# Fitting a minibinder to a Dyadobacter histidine kinase

A phenylalanine juts from a helix of the target, a histidine kinase from Dyadobacter, with a second phenylalanine one turn away and charged side chains nearby. A 63-residue minibinder is modelled against this patch. Every structure and binding outcome here is a model's prediction, not a measurement.

Target sequence: MEFIIIDDSVFDLFTQEKLLLKSGLASSVLTFSSAELAEEYLVQQSHEMPETVILLDLQMPGLNGFQFAEHYGLLPAGVRNRIRLFMISSTVDPNDFAEAESNPFIIRLLPKPLDLVLLRSLLQA

Starting binder: LSARQRSQVERARQLMGVMDDLTPEERALFEEGERLYAAGRLDEAAEPYFEASRLVIEGEAAQ

Predicted structure:
């Protein structure tokens, strides 16, 4: 499974990449320190991209996670059909859960630290 | 202990759990954090965990 991690936190990018690779859940990981960089990558992709999981941080300077998810919805459906999008947050806020649930492209808002048991179960559903 | 600090501590412990090797300095800092964590002094544990994590990340970036 290919993973993309979008997070402005160097510590979270590094830790989540190591966790995903060590567990064997990810075969490769791409990291982006901003939503803008990740968008530049995704607009170059086609329907031939590998099946990919995106872990998207909510709280980022510039484009935040919800703004990224809005722009993500404008990608060609052929690209989006290859991707499962999860949002990740270090804080628990009922308004954020409600907003994530209202977005048709976000599968789930998950807390930090990343729970691989939960993530693996969601990917198998 | 704030939710933010608790999250930082738990993320640092997660990093420690996935590292194959630690330098002596990194190990000493993680062990100090572990002692404080085990003693229930989580707010005090945050600093050694954060510093150990910073060294790990800087060491990996410098290779």
């Amino acid at each position: 499974m290919e993973f993309i991690i979008i997070d402005d936190s160097v510590f979270d990018l590094f830790t989540q990449e190591k966790l995903l690779l060590k567990s064997g859940l990810a075969s490769s990981v791409l990291t982006f320190s901003s939503a803008e960089l990740a968008e530049e990558y995704l607009v170059q992709q086609s329907h031939e991209m590998p099946e990919t999981v995106i872990l998207l941080d909510l709280q980022m300077p510039g484009l935040n996670g919800f703004q990224f998810a809005e722009h993500y919805g404008l990608l060609p459906a052929g690209v989006r059909n290859r991707i499962r999008l999860f949002m990740i947050s270090s804080t628990v806020d009922p308004n954020d859960f409600a907003e994530a649930e209202s977005n048709p492209f976000i599968i789930r808002l998950l807390p930090k630290p990343l729970d691989l048991v939960l993530l693996r179960s969601l990917l198998q559903a | 202990l704030s939710a933010r600090q608790r999250s930082q501590v738990e993320r640092a412990r997660q990093l420690m759990g996935v590292m194959d090797d630690l330098t002596p300095e990194e190990r000493a800092l993680f062990e100090e954090g572990e002692r404080l964590y085990a003693a229930g002094r989580l707010d005090e544990a945050a600093e050694p965990y954060f510093e150990a994590s910073r060294l790990v990340i800087e060491g990996e970036a410098a290779q």

Initially, binder helix 1 contacts target D12, F14, T15, L19 and the K112–L114 loop, while binder helix 3 covers target V10, F11 and F14. Each candidate makes one or more swaps in the reference, the best binder so far, and is compared with it.

## Candidate 1

Binder R54, in helix 3, has no lasting contact with the target. What does R54L do?

It scores below the reference and is dropped. The model cannot place this binder with confidence, and the contacts offer no explanation.

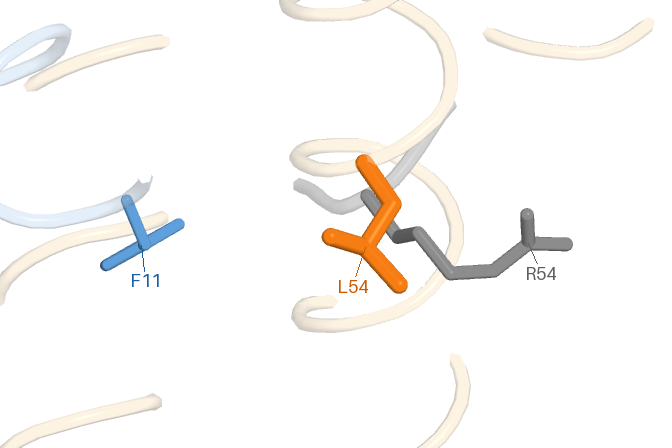
R54L near target F11, with the old side chain gray, the new one orange and the target's residues blue. These views use one predicted model apiece and draw its polar contacts as dashes; the text goes by what most predictions agree on, which may be fewer bonds.

## Candidate 2

Binder R11, in helix 1, forms a salt bridge with target D12 and touches target K112 and P113. Binder E60, in helix 3, rests against target F14. How does R11M+E60Y fare?

It scores far above the reference and replaces it. M11 nestles among target F11, D12, T15, Q16 and P113, while Y60 lies against target F14 and K18, hydrogen bonding to the lysine. Binder Q8 gains a hydrogen bond to target D12. Better nonpolar packing probably outweighs the lost salt bridge, though neither swap can be credited alone.

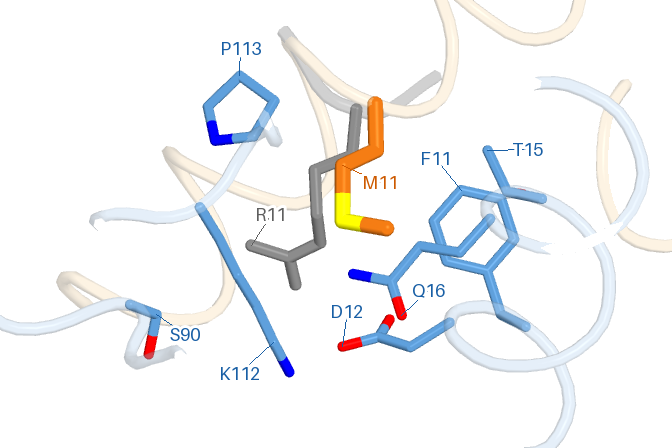
R11M among target F11, D12, T15, Q16, K112 and P113.

## Candidate 3

Binder R4, in helix 1, makes a salt bridge with target D8, and binder loop residue M19 grazes target F14. What follows from R4K+M19F?

The candidate is far less likely to bind, by the model. F19 settles against target F14, but K4 loses the bridge, and binder D20 loses its own with target K22. Either loss could contribute.

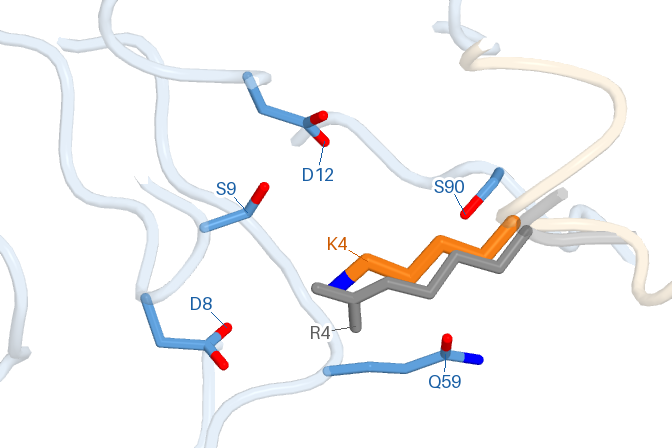
R4K beside target D8, S9, D12, Q59 and S90.

## Candidate 4

Binder Y49, in helix 3, makes no consistent target contact. Does Y49L matter?

It scores about level with the reference, which stays. L49 also remains out of contact, probably explaining the indifference.

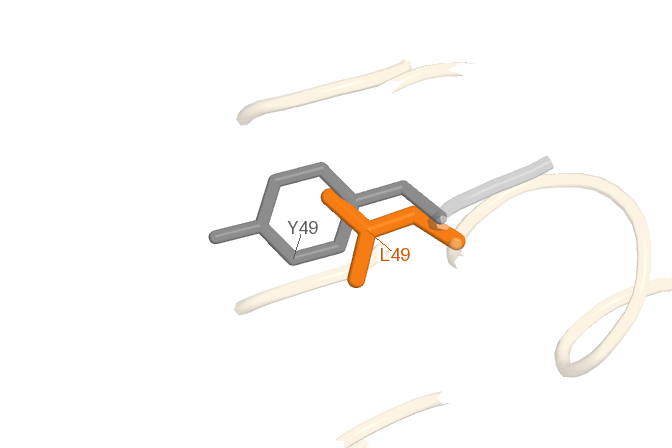
Y49L, with no target residue close enough to draw.

## Candidate 5

Binder S7, in helix 1, sits against target S90 and K112, while binder Y60 engages target F14 and K18. What happens with S7F+Y60S?

The pair is computed to be strongly unfavorable, and no reliable bound arrangement emerges. Phenylalanine may crowd the target's loops, serine may leave target F14 uncovered, or both.

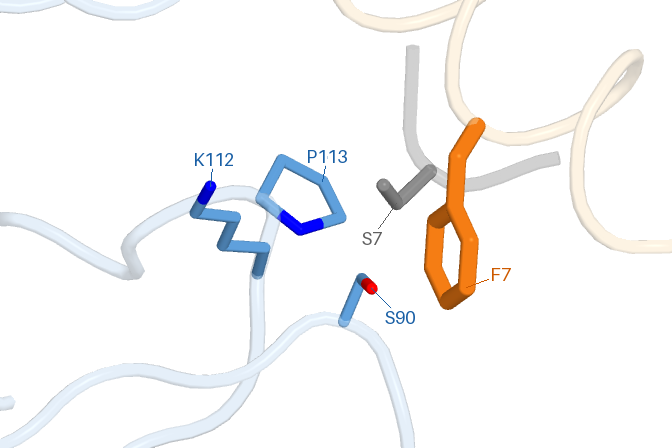
S7F beside target S90, K112 and P113.

## Candidate 6

Binder M11 reaches target F11, D12, T15, Q16 and P113. How does the similarly hydrophobic M11I compare?

It scores far below the reference. I11 touches target F11, T15, K112 and P113 but misses D12 and Q16, and binder Q8 loses its hold on target F11 and D12. Shape seems decisive: isoleucine branches near the backbone and lacks methionine's flexible reach.

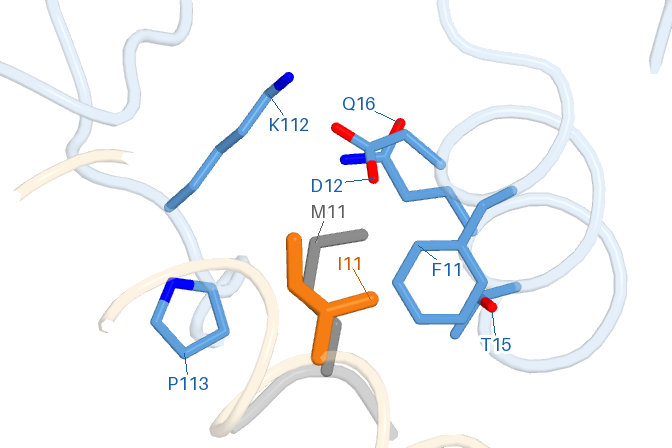
M11I among target F11, D12, T15, Q16, K112 and P113.

## Candidate 7

Binder Q14, in helix 1, hydrogen bonds to the backbone of target L114. What is the effect of Q14A?

The model finds binding less likely. A14 touches target L19, but a methyl group cannot supply the hydrogen bond, which may anchor helix 1. Consistent with that, binder S7 and Q8 lose contacts too.

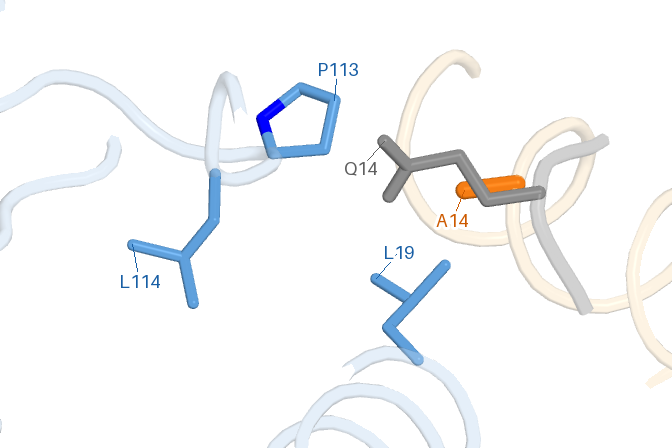
Q14A near target L19, P113 and L114.

## Candidate 8

In helix 1, binder A3 brushes target S90 and T91, and binder L15 lies against target F14 and T15. Where does A3T+L15R land?

It scores far below the reference, with no dependable placement on the target. Pushing a charge into the nonpolar center is the likelier cause, although A3T is not tested separately.

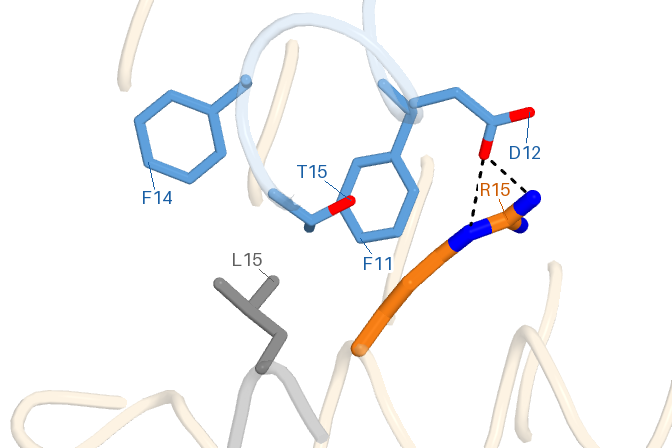
L15R beside target F11, D12, F14 and T15.

## Candidate 9

Binder Q8, in helix 1, touches target F11 and hydrogen bonds to target D12. Binder L15 meets target F14 and T15. What comes of Q8D+L15M?

These swaps are computed to be highly unfavorable. M15 keeps the leucine's partners, whereas D8 brings a negative charge close to target D12. Repulsion in place of a hydrogen bond is a plausible reason, though M15 may share the cost.

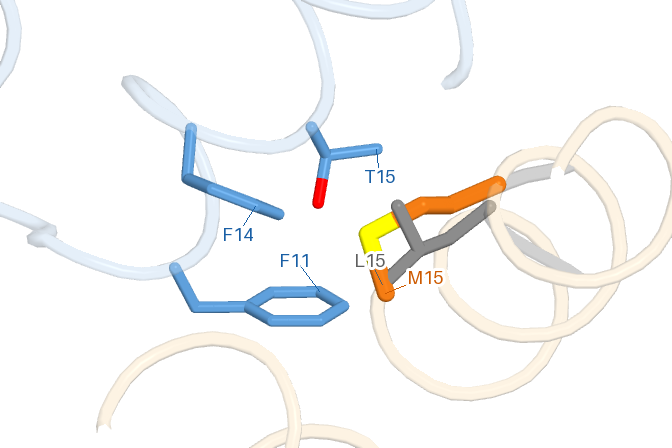
L15M beside target F11, F14 and T15.

## Candidate 10

Binder G17, in helix 1, has no regular target partner, and binder Y60 contacts target F14 and K18. How does G17P+Y60D perform?

It scores below the reference. D60 still touches target F14 and forms a salt bridge with target K18, while P17 stays off the target. Aspartate may cover the phenylalanine less well than a ring does, or proline may distort its helix.

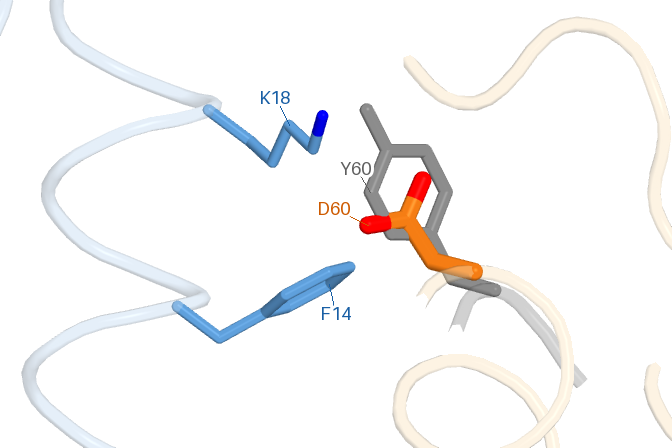
Y60D with target F14 and K18.

## Candidate 11

In helix 1, binder L15 contacts target F14 and T15, and binder V18 contacts target K18, L19 and K22. What does L15G+V18Q do?

Binding becomes far less likely, by the model, which settles on no convincing complex. Glycine removes a side chain and tends to loosen helices, while glutamine makes a nonpolar contact polar. Either could undermine this face.

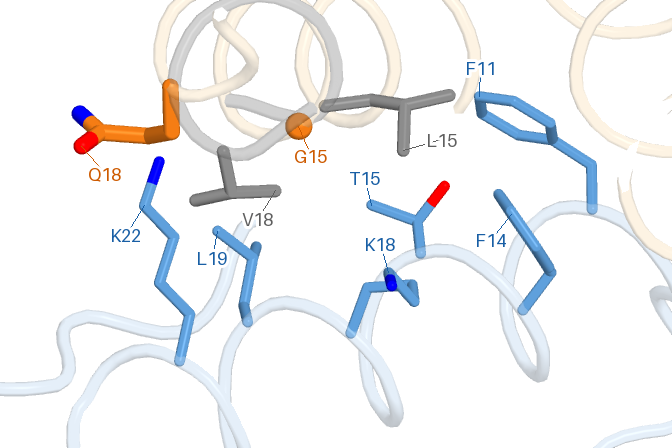
V18Q and L15G facing target F11, F14, T15, K18, L19 and K22.

## Candidate 12

Binder R4 pairs with the opposite charge of target D8. What happens with R4K alone?

The result is essentially unchanged, and the reference stays. K4 only skims target S9 and S90, so the salt bridge appears dispensable. This points to M19F, alone or in combination, as the trouble in candidate 3.

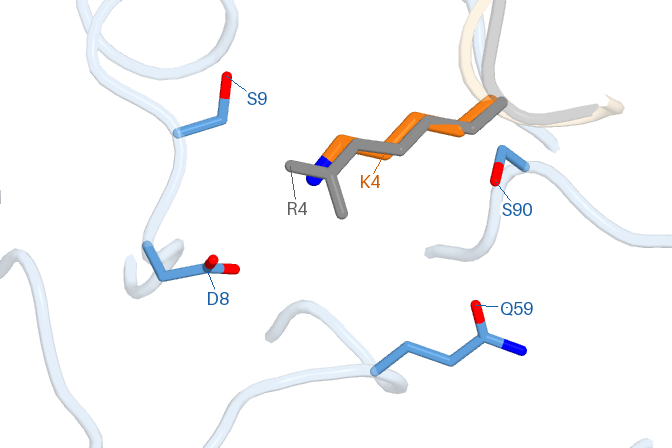
R4K near target D8, S9, Q59 and S90.

## Candidate 13

Neither binder M16, in helix 1, nor binder G59, in helix 3, maintains a target contact. Does M16F+G59A make a difference?

The pair scores above the reference and is carried forward. Neither new residue engages the target, and binder V18 loses touch with target K18, so the contacts do not explain the gain. Alanine might stabilize helix 3, or phenylalanine might improve the binder's internal packing.

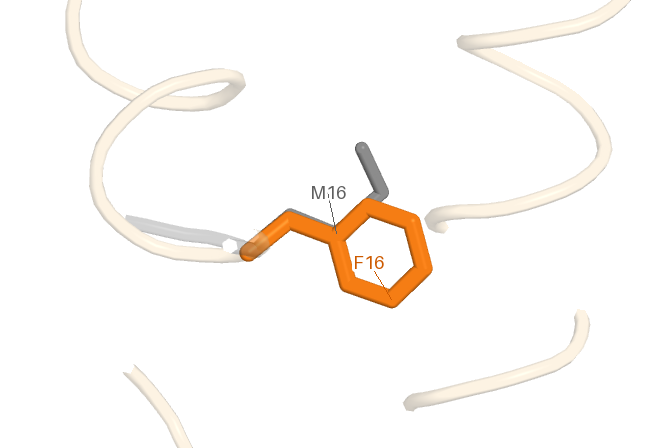
M16F, with no target residue near enough to show.

## Candidate 14

Binder S53, in helix 3, lies against target F11. How does S53V fare?

The swap is computed to be favorable, and this candidate becomes the reference. V53 keeps the same partner, and valine probably suits an aromatic ring better than a hydroxyl does. Binder F50, I57 and V18 gain contact with target F11, V10 and L19, respectively, although binder M11 slips away from target T15 and Q16.

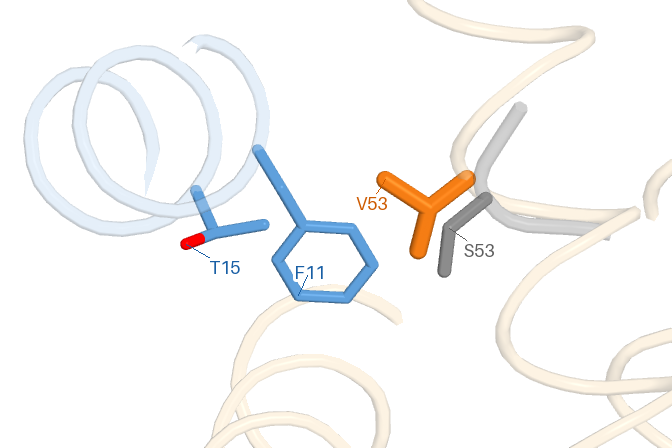
S53V beside target F11 and T15.

## Candidate 15

Binder V18 now touches target L19 and K22, and binder V53 touches target F11. What results from enlarging both with V18L+V53M?

The candidate scores far below the reference. M53 spreads across target F11, F14 and T15, but L18 retains only target K22, whose salt bridge with binder D20 disappears. One or both larger side chains may prop the surfaces apart.

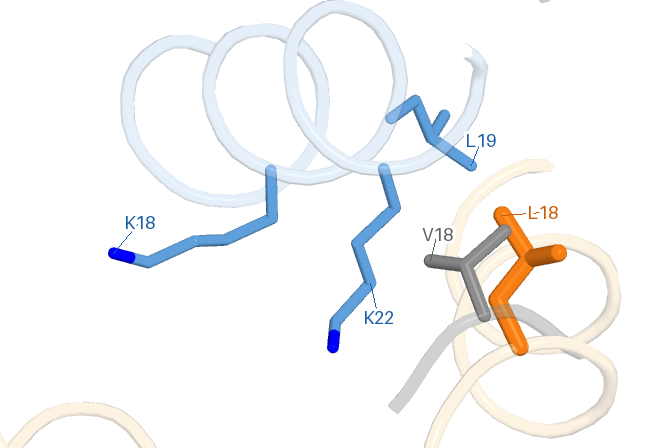
V18L near target K18, L19 and K22.

## Candidate 16

Binder V56, in helix 3, rests on target F14. What does V56W bring?

It is less likely to bind, by the model. W56 reaches target F14, T15 and K18, but binder L15 loses target F14 and T15, and binder Y60 no longer lies along target K18. The large ring seems to gain ground by displacing its neighbors.

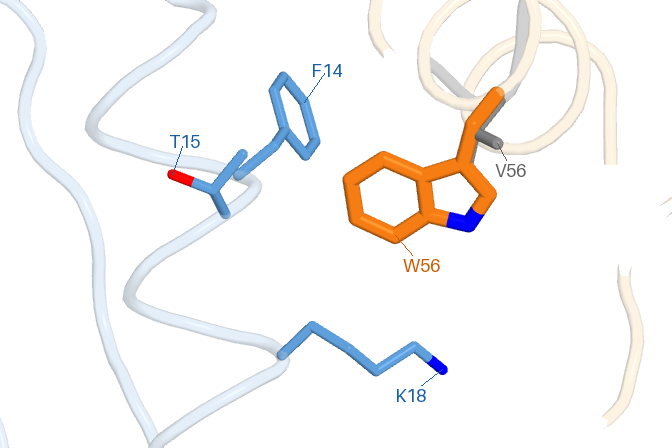
V56W against target F14, T15 and K18.

## Candidate 17

Early in helix 1, binder A3 grazes target S90 and T91, while binder R4 now only brushes the area around target D8 and S90. How does A3Y+R4S compare?

It scores on a par with the reference and is not kept. Y3 leans on target T91, and S4 just reaches target S90. This edge of the interface seems to contribute little.

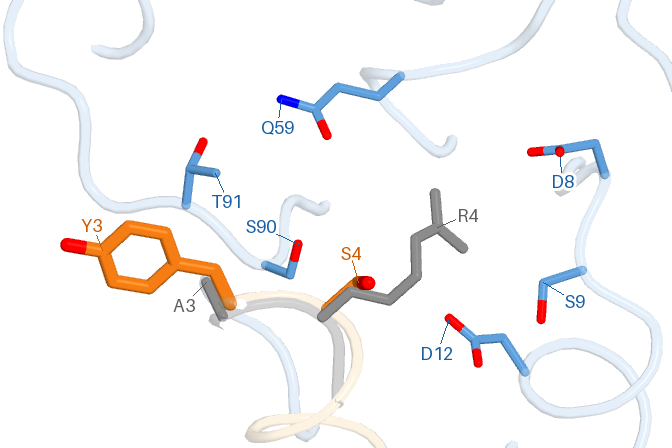
A3Y and R4S near target D8, S9, D12, Q59, S90 and T91.

## Candidate 18

Binder I57, in helix 3, covers target V10 and F14. What is the effect of I57M?

The swap is computed to be roughly neutral, so the reference stands. M57 keeps both partners. Elsewhere, binder Q8 gains a hydrogen bond to target S9, while binder L15 loses target F14 and T15; such shifts may offset each other.

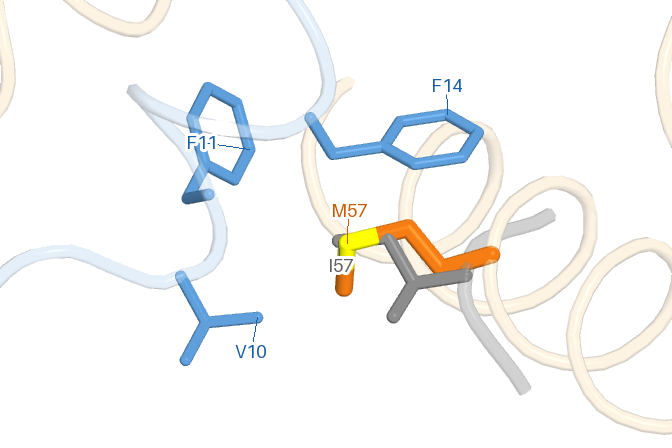
I57M beside target V10, F11 and F14.

## What the target asks of a binder

The best design is candidate 14, which carries R11M+M16F+S53V+G59A+E60Y. It scores far above the starting binder, and its interface is predicted with confidence.

Final binder: LSARQRSQVEMARQLFGVMDDLTPEERALFEEGERLYAAGRLDEAAEPYFEAVRLVIEAYAAQ

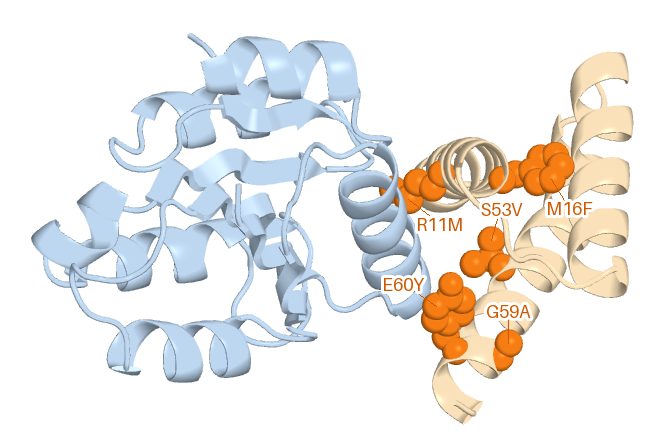
The final complex, with the target pale blue, the binder pale orange and side chains that differ from the start as orange spheres.

The predictions favor a closely fitted nonpolar cover for target V10, F11 and F14, supplied by binder L15, F50, V53, V56, I57 and Y60. Valine is preferred to serine at binder position 53, and methionine is tolerated at 57. Binder position 11 favors flexible methionine over isoleucine beside target D12 and P113, while compact binder V18 meets target L19 and K22.

Around that cover, the favored design keeps polar anchors: binder Q8 hydrogen bonds to target D12, binder Q14 to the backbone of target L114, and binder D20 pairs with target K22. Binder positions 3, 4 and 49 tolerate some change, though residues without target contacts can still matter, as R54L and M16F+G59A show.

The predictions disfavor alanine at binder position 14 and tryptophan at 56. Less certainly, because the swaps come in pairs, they also argue against an acid facing target D12, arginine or glycine at binder position 15, proline at 17, a small polar residue at 60, and extra bulk at 7, 18, 19 or 53.